The target is a YdeI/OmpD-associated family protein from Staphylococcus aureus.

Target sequence: EKSGKKVEMKKTEEYVIPKELEAKFEEMPQLEASFYKLTPGRQHQYIYHIGQAKRSETRQKRVEKYINQILEGKGMHDK

Starting nanobody, numbered sequentially along the chain: QVQLQESGGGLVQAGGSLRLSCAASGRTDSIKTMGWFRQAPGKEREFVTAIIMSSGRTNYADSVKGRFTISRDNAKNTAYLQMNSLKPEDTAVYYCAGGTGGISYRPRRYDYWGQGTQVTVSS

Co-folded model of the target and the binder:
Amino acid sequence: EKSGKKVEMKKTEEYVIPKELEAKFEEMPQLEASFYKLTPGRQHQYIYHIGQAKRSETRQKRVEKYINQILEGKGMHDK
Amino acid sequence: QVQLQESGGGLVQAGGSLRLSCAASGRTDSIKTMGWFRQAPGKEREFVTAIIMSSGRTNYADSVKGRFTISRDNAKNTAYLQMNSLKPEDTAVYYCAGGTGGISYRPRRYDYWGQGTQVTVSS
Repeated sequence: EKSGKKVEMKKTEEYVIPKELEAKFEEMPQLEASFYKLTPGRQHQYIYHIGQAKRSETRQKRVEKYINQILEGKGMHDK
Repeated sequence: QVQLQESGGGLVQAGGSLRLSCAASGRTDSIKTMGWFRQAPGKEREFVTAIIMSSGRTNYADSVKGRFTISRDNAKNTAYLQMNSLKPEDTAVYYCAGGTGGISYRPRRYDYWGQGTQVTVSS
């Protein structure tokens, strides 16, 4: 059951970072720097969404989709 | 300052088991993740497994999934690696690692390292 906005806000150190995201961080250090400047909640949204995909190809596509938003300091749902 | 001390390595026949321990001492409140990497001769240090100390969440390299189990004892600031069904290709120096971030396969994300313990699996 979802109870509205009652979501645990956890820091990134409490998650498994998707390897596809980490591979992109190795390729683009600027992306890594921008990602870790995001608030913990925004970091968690990206990690959760990317990691939810069961196939590596899908996780890679999700990483690619959000590169520019992360570089701009935006959360997954920001415009 | 944090120190990591591995123990439990050795020689074992294929199919056998070993249990490694890694005790953290010093300012251990900074360690959020503990894990194990290994390095075989001529190869890069590779991720084996790690555990988030607060939650117990784990991740495993595909090559060890189902055979190795990581656990922790927060009262002792210690991580354990139970290695079952060992194969010759598991032969390596095993390094304990500790970090302040989440589980990562990249060695550079870990701030603290043990000196390593040799695991040798004979056929």

All structures and binding outcomes here are computed predictions, and none has been tested by experiment.

## Mutant 1: Y105H and R108K

Together, the CDR3 edits Y105H and R108K give a large predicted gain over the starting design. Like the old tyrosine, His105 lies against target Lys19 and hydrogen-bonds through its backbone to Glu22. It gives up a bond to the target's Ala23 backbone, but adds side-chain bonds to Glu22 and the Ile17 backbone. Lys108 keeps the salt bridge to target Glu32, while binder Arg106 trades a salt bridge with Glu22 for one with Glu26. The contributions of the two edits cannot be separated, and both enter the incumbent, the best design so far.

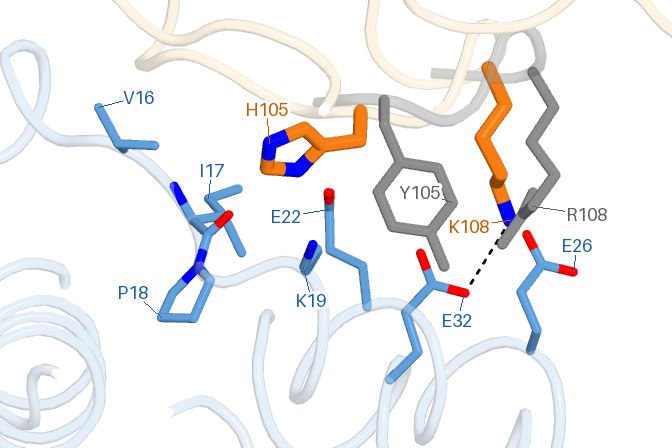
Y105H and R108K near target Ile17, Lys19, Glu22, Glu26 and Glu32, with old side chains gray, new ones orange and target residues blue. In every panel, a dashed line is a polar contact in that particular model; some don't hold up in repeat predictions, and the text doesn't count them.

## Mutant 2: H105F

H105F in CDR3 makes a poorer predicted binder than the incumbent. Phenylalanine keeps the Lys19 contact and the backbone bond to Glu22, but its ring has no polar atoms to bond with target Glu22 or Ile17. That probably outweighs the salt bridge that binder Arg106 regains with Glu22. His105 stays.

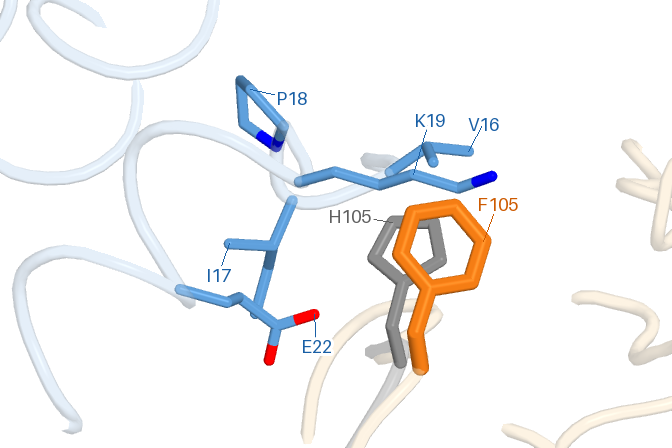
H105F beside target Ile17, Lys19 and Glu22.

## Mutant 3: R109S

R109S, also in CDR3, is predicted to destabilize the complex severely. Arg109 forms a salt bridge with target Glu32 and rests against Tyr36, both in helices. The mutant cannot be placed reliably on the target, so its contacts are unknown, but a short, neutral serine would plausibly supply neither the charge nor the reach. Arg109 is retained.

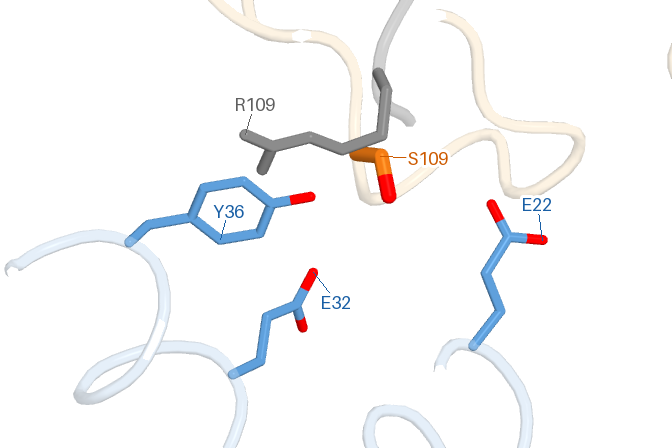
R109S with target Glu22, Glu32 and Tyr36.

## Mutant 4: I52F

With I52F in CDR2, the modelled interaction gets stronger. Isoleucine touches Glu14 and Tyr15 in a target loop, and phenylalanine extends that contact to Val16. Wider nonpolar coverage seems to compensate for binder Arg57 leaving Val16 and His105 losing its bond to Ile17. Phe52 joins the incumbent.

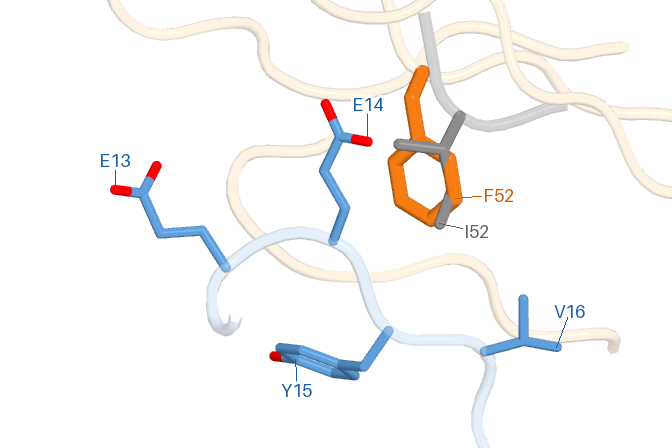
I52F alongside target Glu14, Tyr15 and Val16.

## Mutant 5: F52Y

F52Y in CDR2 brings a large predicted loss. Tyrosine still meets target Glu14 and Tyr15 and adds a hydrogen bond to the Tyr15 backbone, but it no longer reaches Val16. Binder His105 also loses contact with Lys19. Accommodating the hydroxyl may pull the ring out of its favored position, at a cost the new bond does not repay. Phe52 stays.

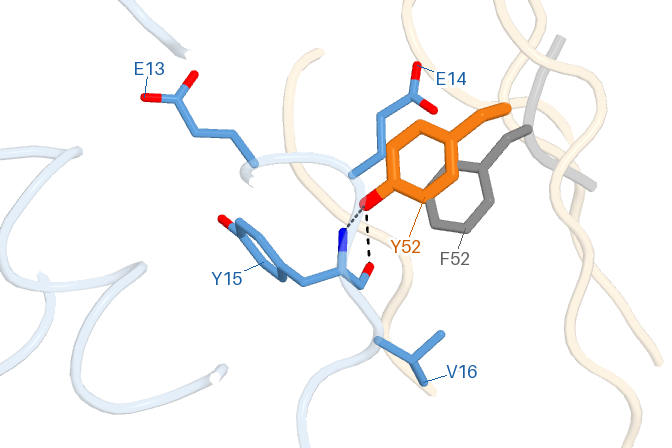
F52Y with target Glu14, Tyr15 and Val16.

## Mutant 6: S104V

The CDR3 edit S104V is predicted to be strongly deleterious. Ser104 hydrogen-bonds to Glu22 on a target helix, and with valine there is no dependable model of the complex. A likely explanation is that a branched, nonpolar group both removes the bond and crowds the carboxylate. The incumbent keeps serine.

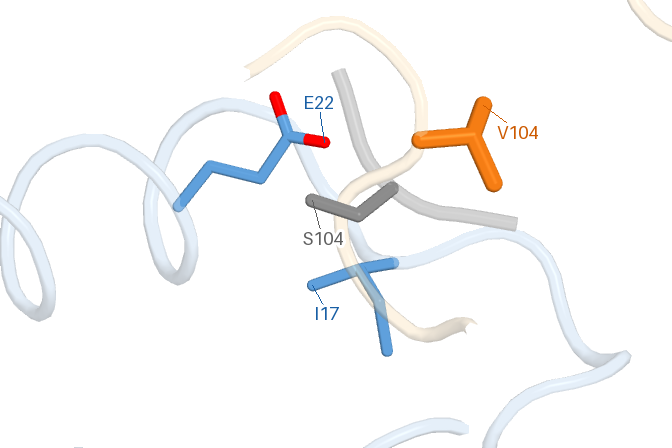
S104V near target Ile17 and Glu22.

## Mutant 7: F52Y and R109F

Combining F52Y in CDR2 with R109F in CDR3 yields a much poorer predicted binder. Tyr52 again exchanges the Val16 contact for a bond to the target's Tyr15 backbone. Phe109 touches target Lys5, Ile17 and Tyr36 but cannot form the salt bridge to Glu32. Since F52Y alone already causes a large predicted loss, the effect of R109F is unresolved. Neither edit is kept.

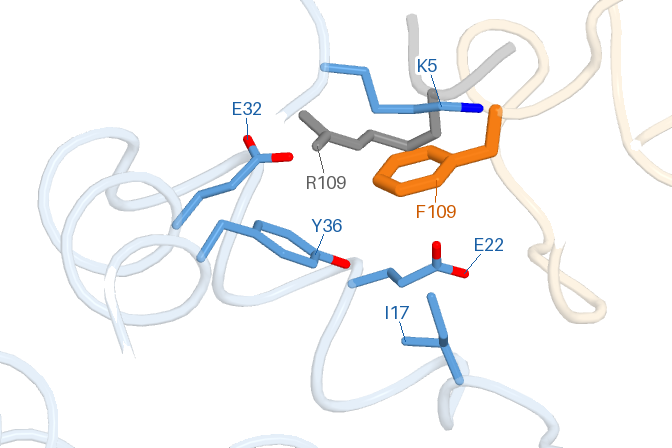
R109F among target Lys5, Ile17, Glu32 and Tyr36.

## Mutant 8: S55G and R106N

The modelled interaction gets far weaker with S55G in CDR2 and R106N in CDR3. Gly55 keeps a backbone bond to target Glu14 but lacks the serine's side-chain bond. Arg106 lies along target Glu22 and Glu26 and forms salt bridges with Glu26 and Glu32, whereas Asn106 only grazes Glu22 and Glu32. Binder Phe52 also slips off Val16. Removing a positive charge from this acidic patch looks costly, though the pair does not isolate that effect. Both edits are dropped.

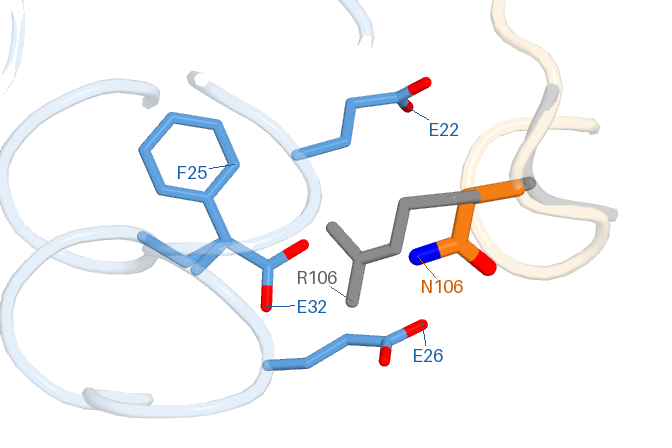
R106N facing target Glu22, Phe25, Glu26 and Glu32.

## Mutant 9: S104Y and R109V

The CDR3 pair S104Y and R109V is predicted to destabilize the complex greatly. Its binding arrangement is too uncertain to read contacts from. The edits remove the serine that bonds to target Glu22 and the arginine that engages Glu32 and Tyr36. Earlier single edits suggest that both positions are sensitive, so either could be responsible. The incumbent stands.

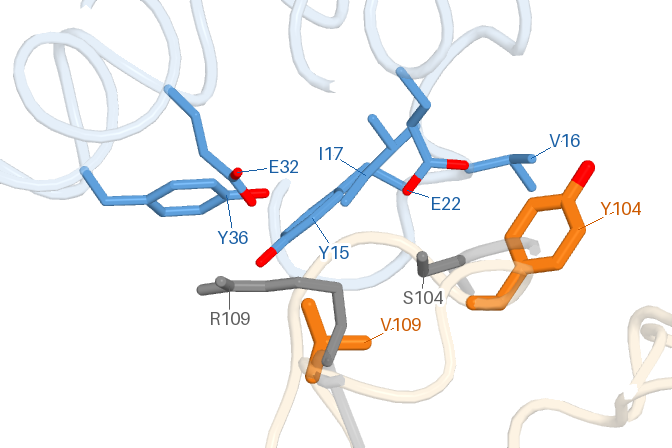
S104Y and R109V, laid onto the earlier design's pose, near target Ile17, Glu22, Glu32 and Tyr36.

## Mutant 10: N59M

N59M in CDR2 is predicted to be neutral. Asparagine only brushes target Val16, while the longer, nonpolar methionine settles against it. The chemistry is compatible, but this extra contact apparently adds little, and the incumbent keeps Asn59.

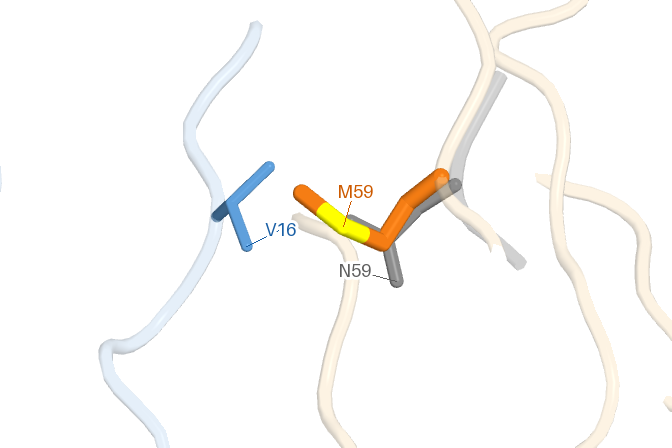
N59M next to target Val16.

## Mutant 11: N59F and K108A

N59F in CDR2 and K108A in CDR3 together produce a predicted loss. Phe59 makes fuller contact with target Val16, and binder His105 recovers its bond to Ile17. Ala108, however, loses the salt bridge to Glu32 and has no persistent contact with the target. The missing charge is a plausible cause, although a penalty from the bulky Phe59 cannot be excluded. Neither edit is carried forward.

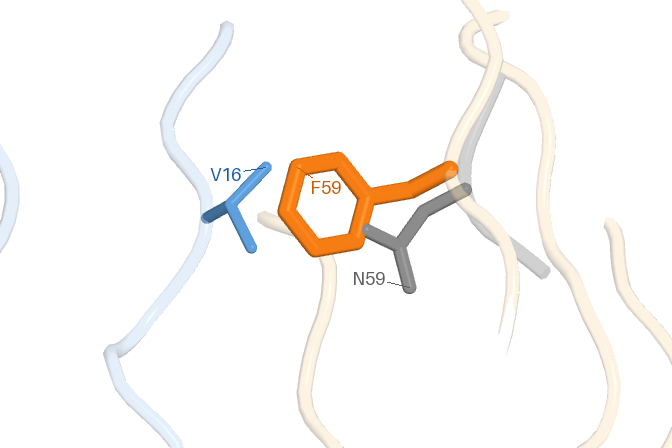
N59F next to target Val16.

## Mutant 12: S55N

S55N in CDR2 is predicted to be deleterious. Serine hydrogen-bonds to target Glu14 through both its backbone and its side chain, and asparagine keeps only the side-chain bond. Binder Phe52 also loses Val16, suggesting that the larger residue shifts how CDR2 sits on the target loop. Ser55 remains.

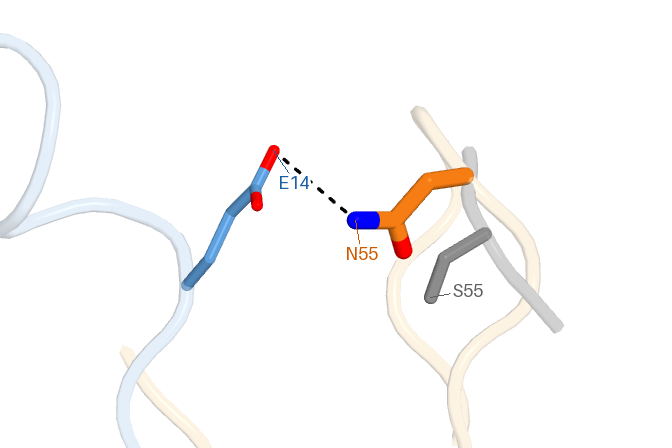
S55N beside target Glu14.

## Mutant 13: F52Y and R109L

Pairing F52Y in CDR2 with R109L in CDR3 leads to a large predicted loss. Tyr52 once more bonds to the target's Tyr15 backbone and misses Val16. Leu109 preserves the contact with target Tyr36 but offers Glu32 no charge. As in mutant 7, F52Y could account for the result by itself, so the cost of leucine is unknown. The incumbent is unchanged.

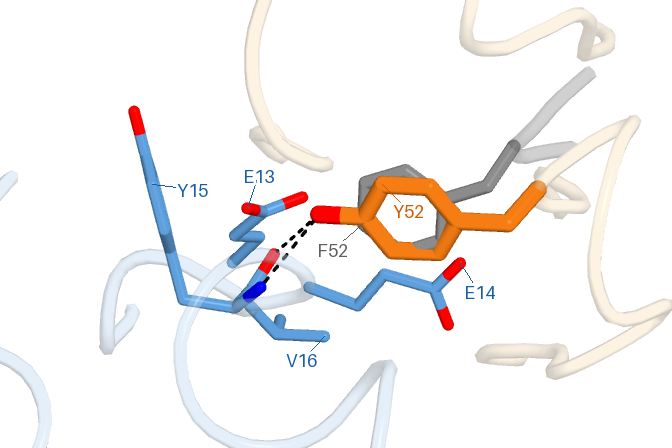
F52Y near target Glu14, Tyr15 and Val16.

## Mutant 14: G102M

G102M in CDR3 makes a better predicted binder. Glycine has no side chain and only skims target Tyr15. Methionine reaches Tyr15 and Ile17 in the loop and Ile47 on a helix, and binder His105 regains its bond to the Ile17 backbone. The flexible, nonpolar side chain probably helps by covering a hydrophobic patch that glycine leaves open. Met102 enters the incumbent.

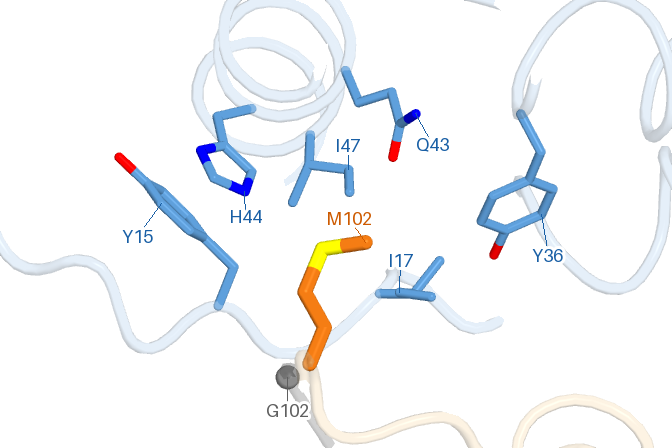
G102M among target Tyr15, Ile17, Tyr36 and Ile47.

## Mutant 15: F52L

With F52L in CDR2, the modelled interaction weakens. Leucine keeps target Glu14 and Tyr15 but, like isoleucine and tyrosine before it, misses Val16. Binder Arg57 also loses a hydrogen bond to the Glu14 backbone, and Lys108 sits less closely against Glu32. Nonpolar character alone seems insufficient here, with the size and shape of phenylalanine fitting best. Phe52 is retained.

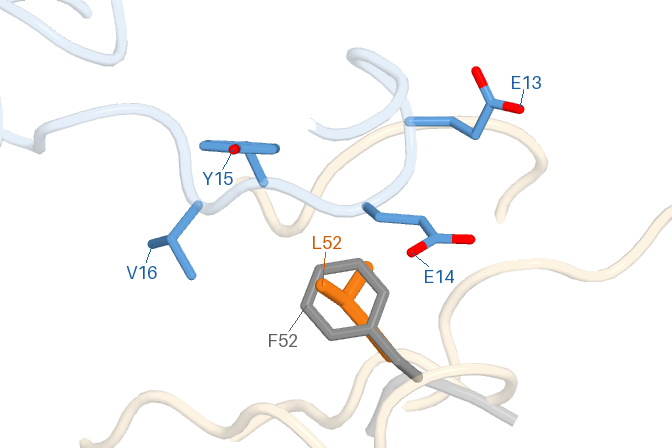
F52L alongside target Glu14, Tyr15 and Val16.

## Mutant 16: S54G

The CDR2 edit S54G leaves predicted binding about the same. Serine and glycine both make only marginal contact with target Glu14, so this hydroxyl appears to contribute little. The incumbent keeps Ser54.

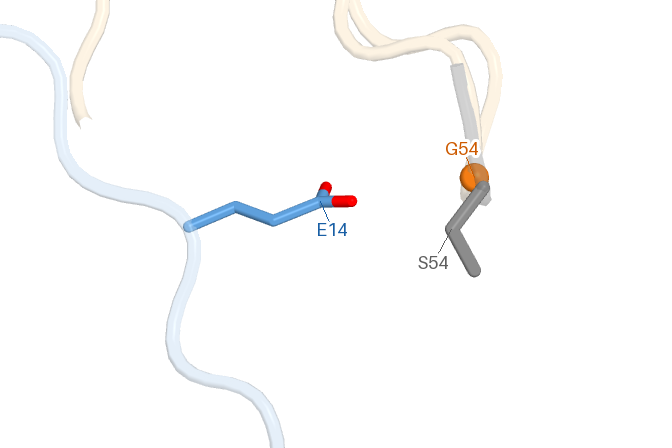
S54G near target Glu14.

## Mutant 17: H105S

H105S in CDR3 is predicted to destabilize the complex. Serine preserves the backbone and side-chain bonds to target Glu22, but loses the Lys19 contact and the bond to the Ile17 backbone. Taken with H105F, this suggests that the position benefits from both a ring's bulk and well-placed polar atoms, which histidine combines. His105 stays.

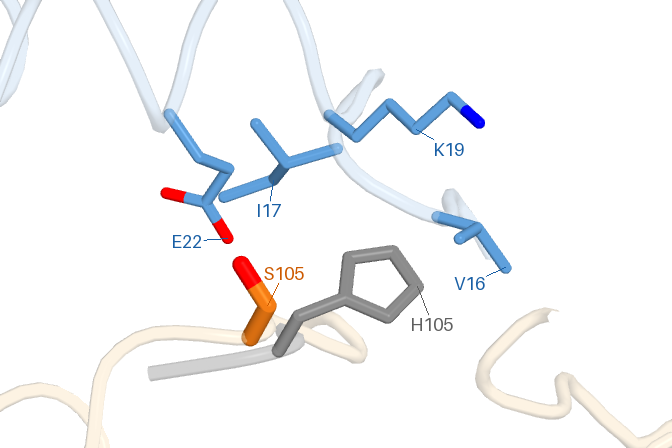
H105S with target Ile17, Lys19 and Glu22.

## The final design

The best design overall is mutant 14, which carries I52F, G102M, Y105H and R108K. It is a far better predicted binder than the starting nanobody, and its interface is modelled with confidence.

Final sequence: QVQLQESGGGLVQAGGSLRLSCAASGRTDSIKTMGWFRQAPGKEREFVTAIFMSSGRTNYADSVKGRFTISRDNAKNTAYLQMNSLKPEDTAVYYCAGGTGMISHRPKRYDYWGQGTQVTVSS

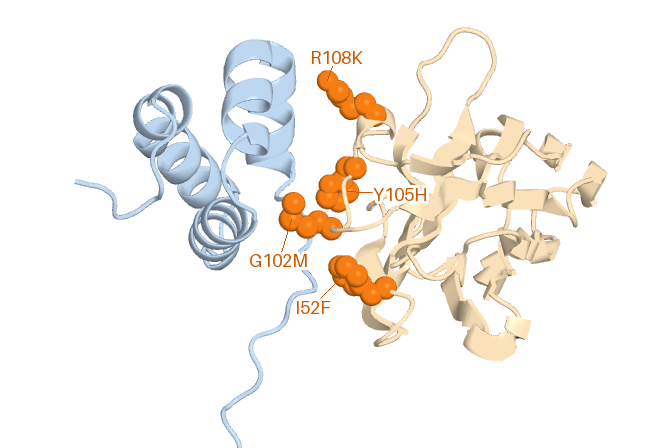
The whole final complex, with the target pale blue, the binder pale orange and the side chains that differ from the start as orange spheres.

## What this target wants from a binder

Along the target loop from Glu14 to Ile17, the predictions favor nonpolar side chains of the right shape, supported by hydrogen bonds. Binder Phe52 spans Glu14, Tyr15 and Val16, and Met102 covers Tyr15, Ile17 and Ile47. Ile103, never varied, pairs its backbone with Tyr15 and Ile17. Small, polar Ser55 and positively charged Arg57 hold Glu14.

On the target's helices, the predictions favor hydrogen-bond donors and positive charge. Binder Ser104 and His105 engage Glu22, with the histidine also reaching Ile17 and Lys19. Arg106, Lys108 and Arg109 converge on Glu32, while Arg106 also pairs with Glu26 and Arg109 leans on Tyr36. The support for Arg109 includes a single edit, whereas positions 106 and 108 change only in pairs. Framework Asp62, also never varied, adds a salt bridge to target Lys19.

The predictions argue against tyrosine or smaller aliphatic residues at binder position 52, asparagine at 55, valine at 104, phenylalanine or serine at 105, and removing positive charge from CDR3. Glycine at 54 and methionine at 59 are tolerated without predicted benefit.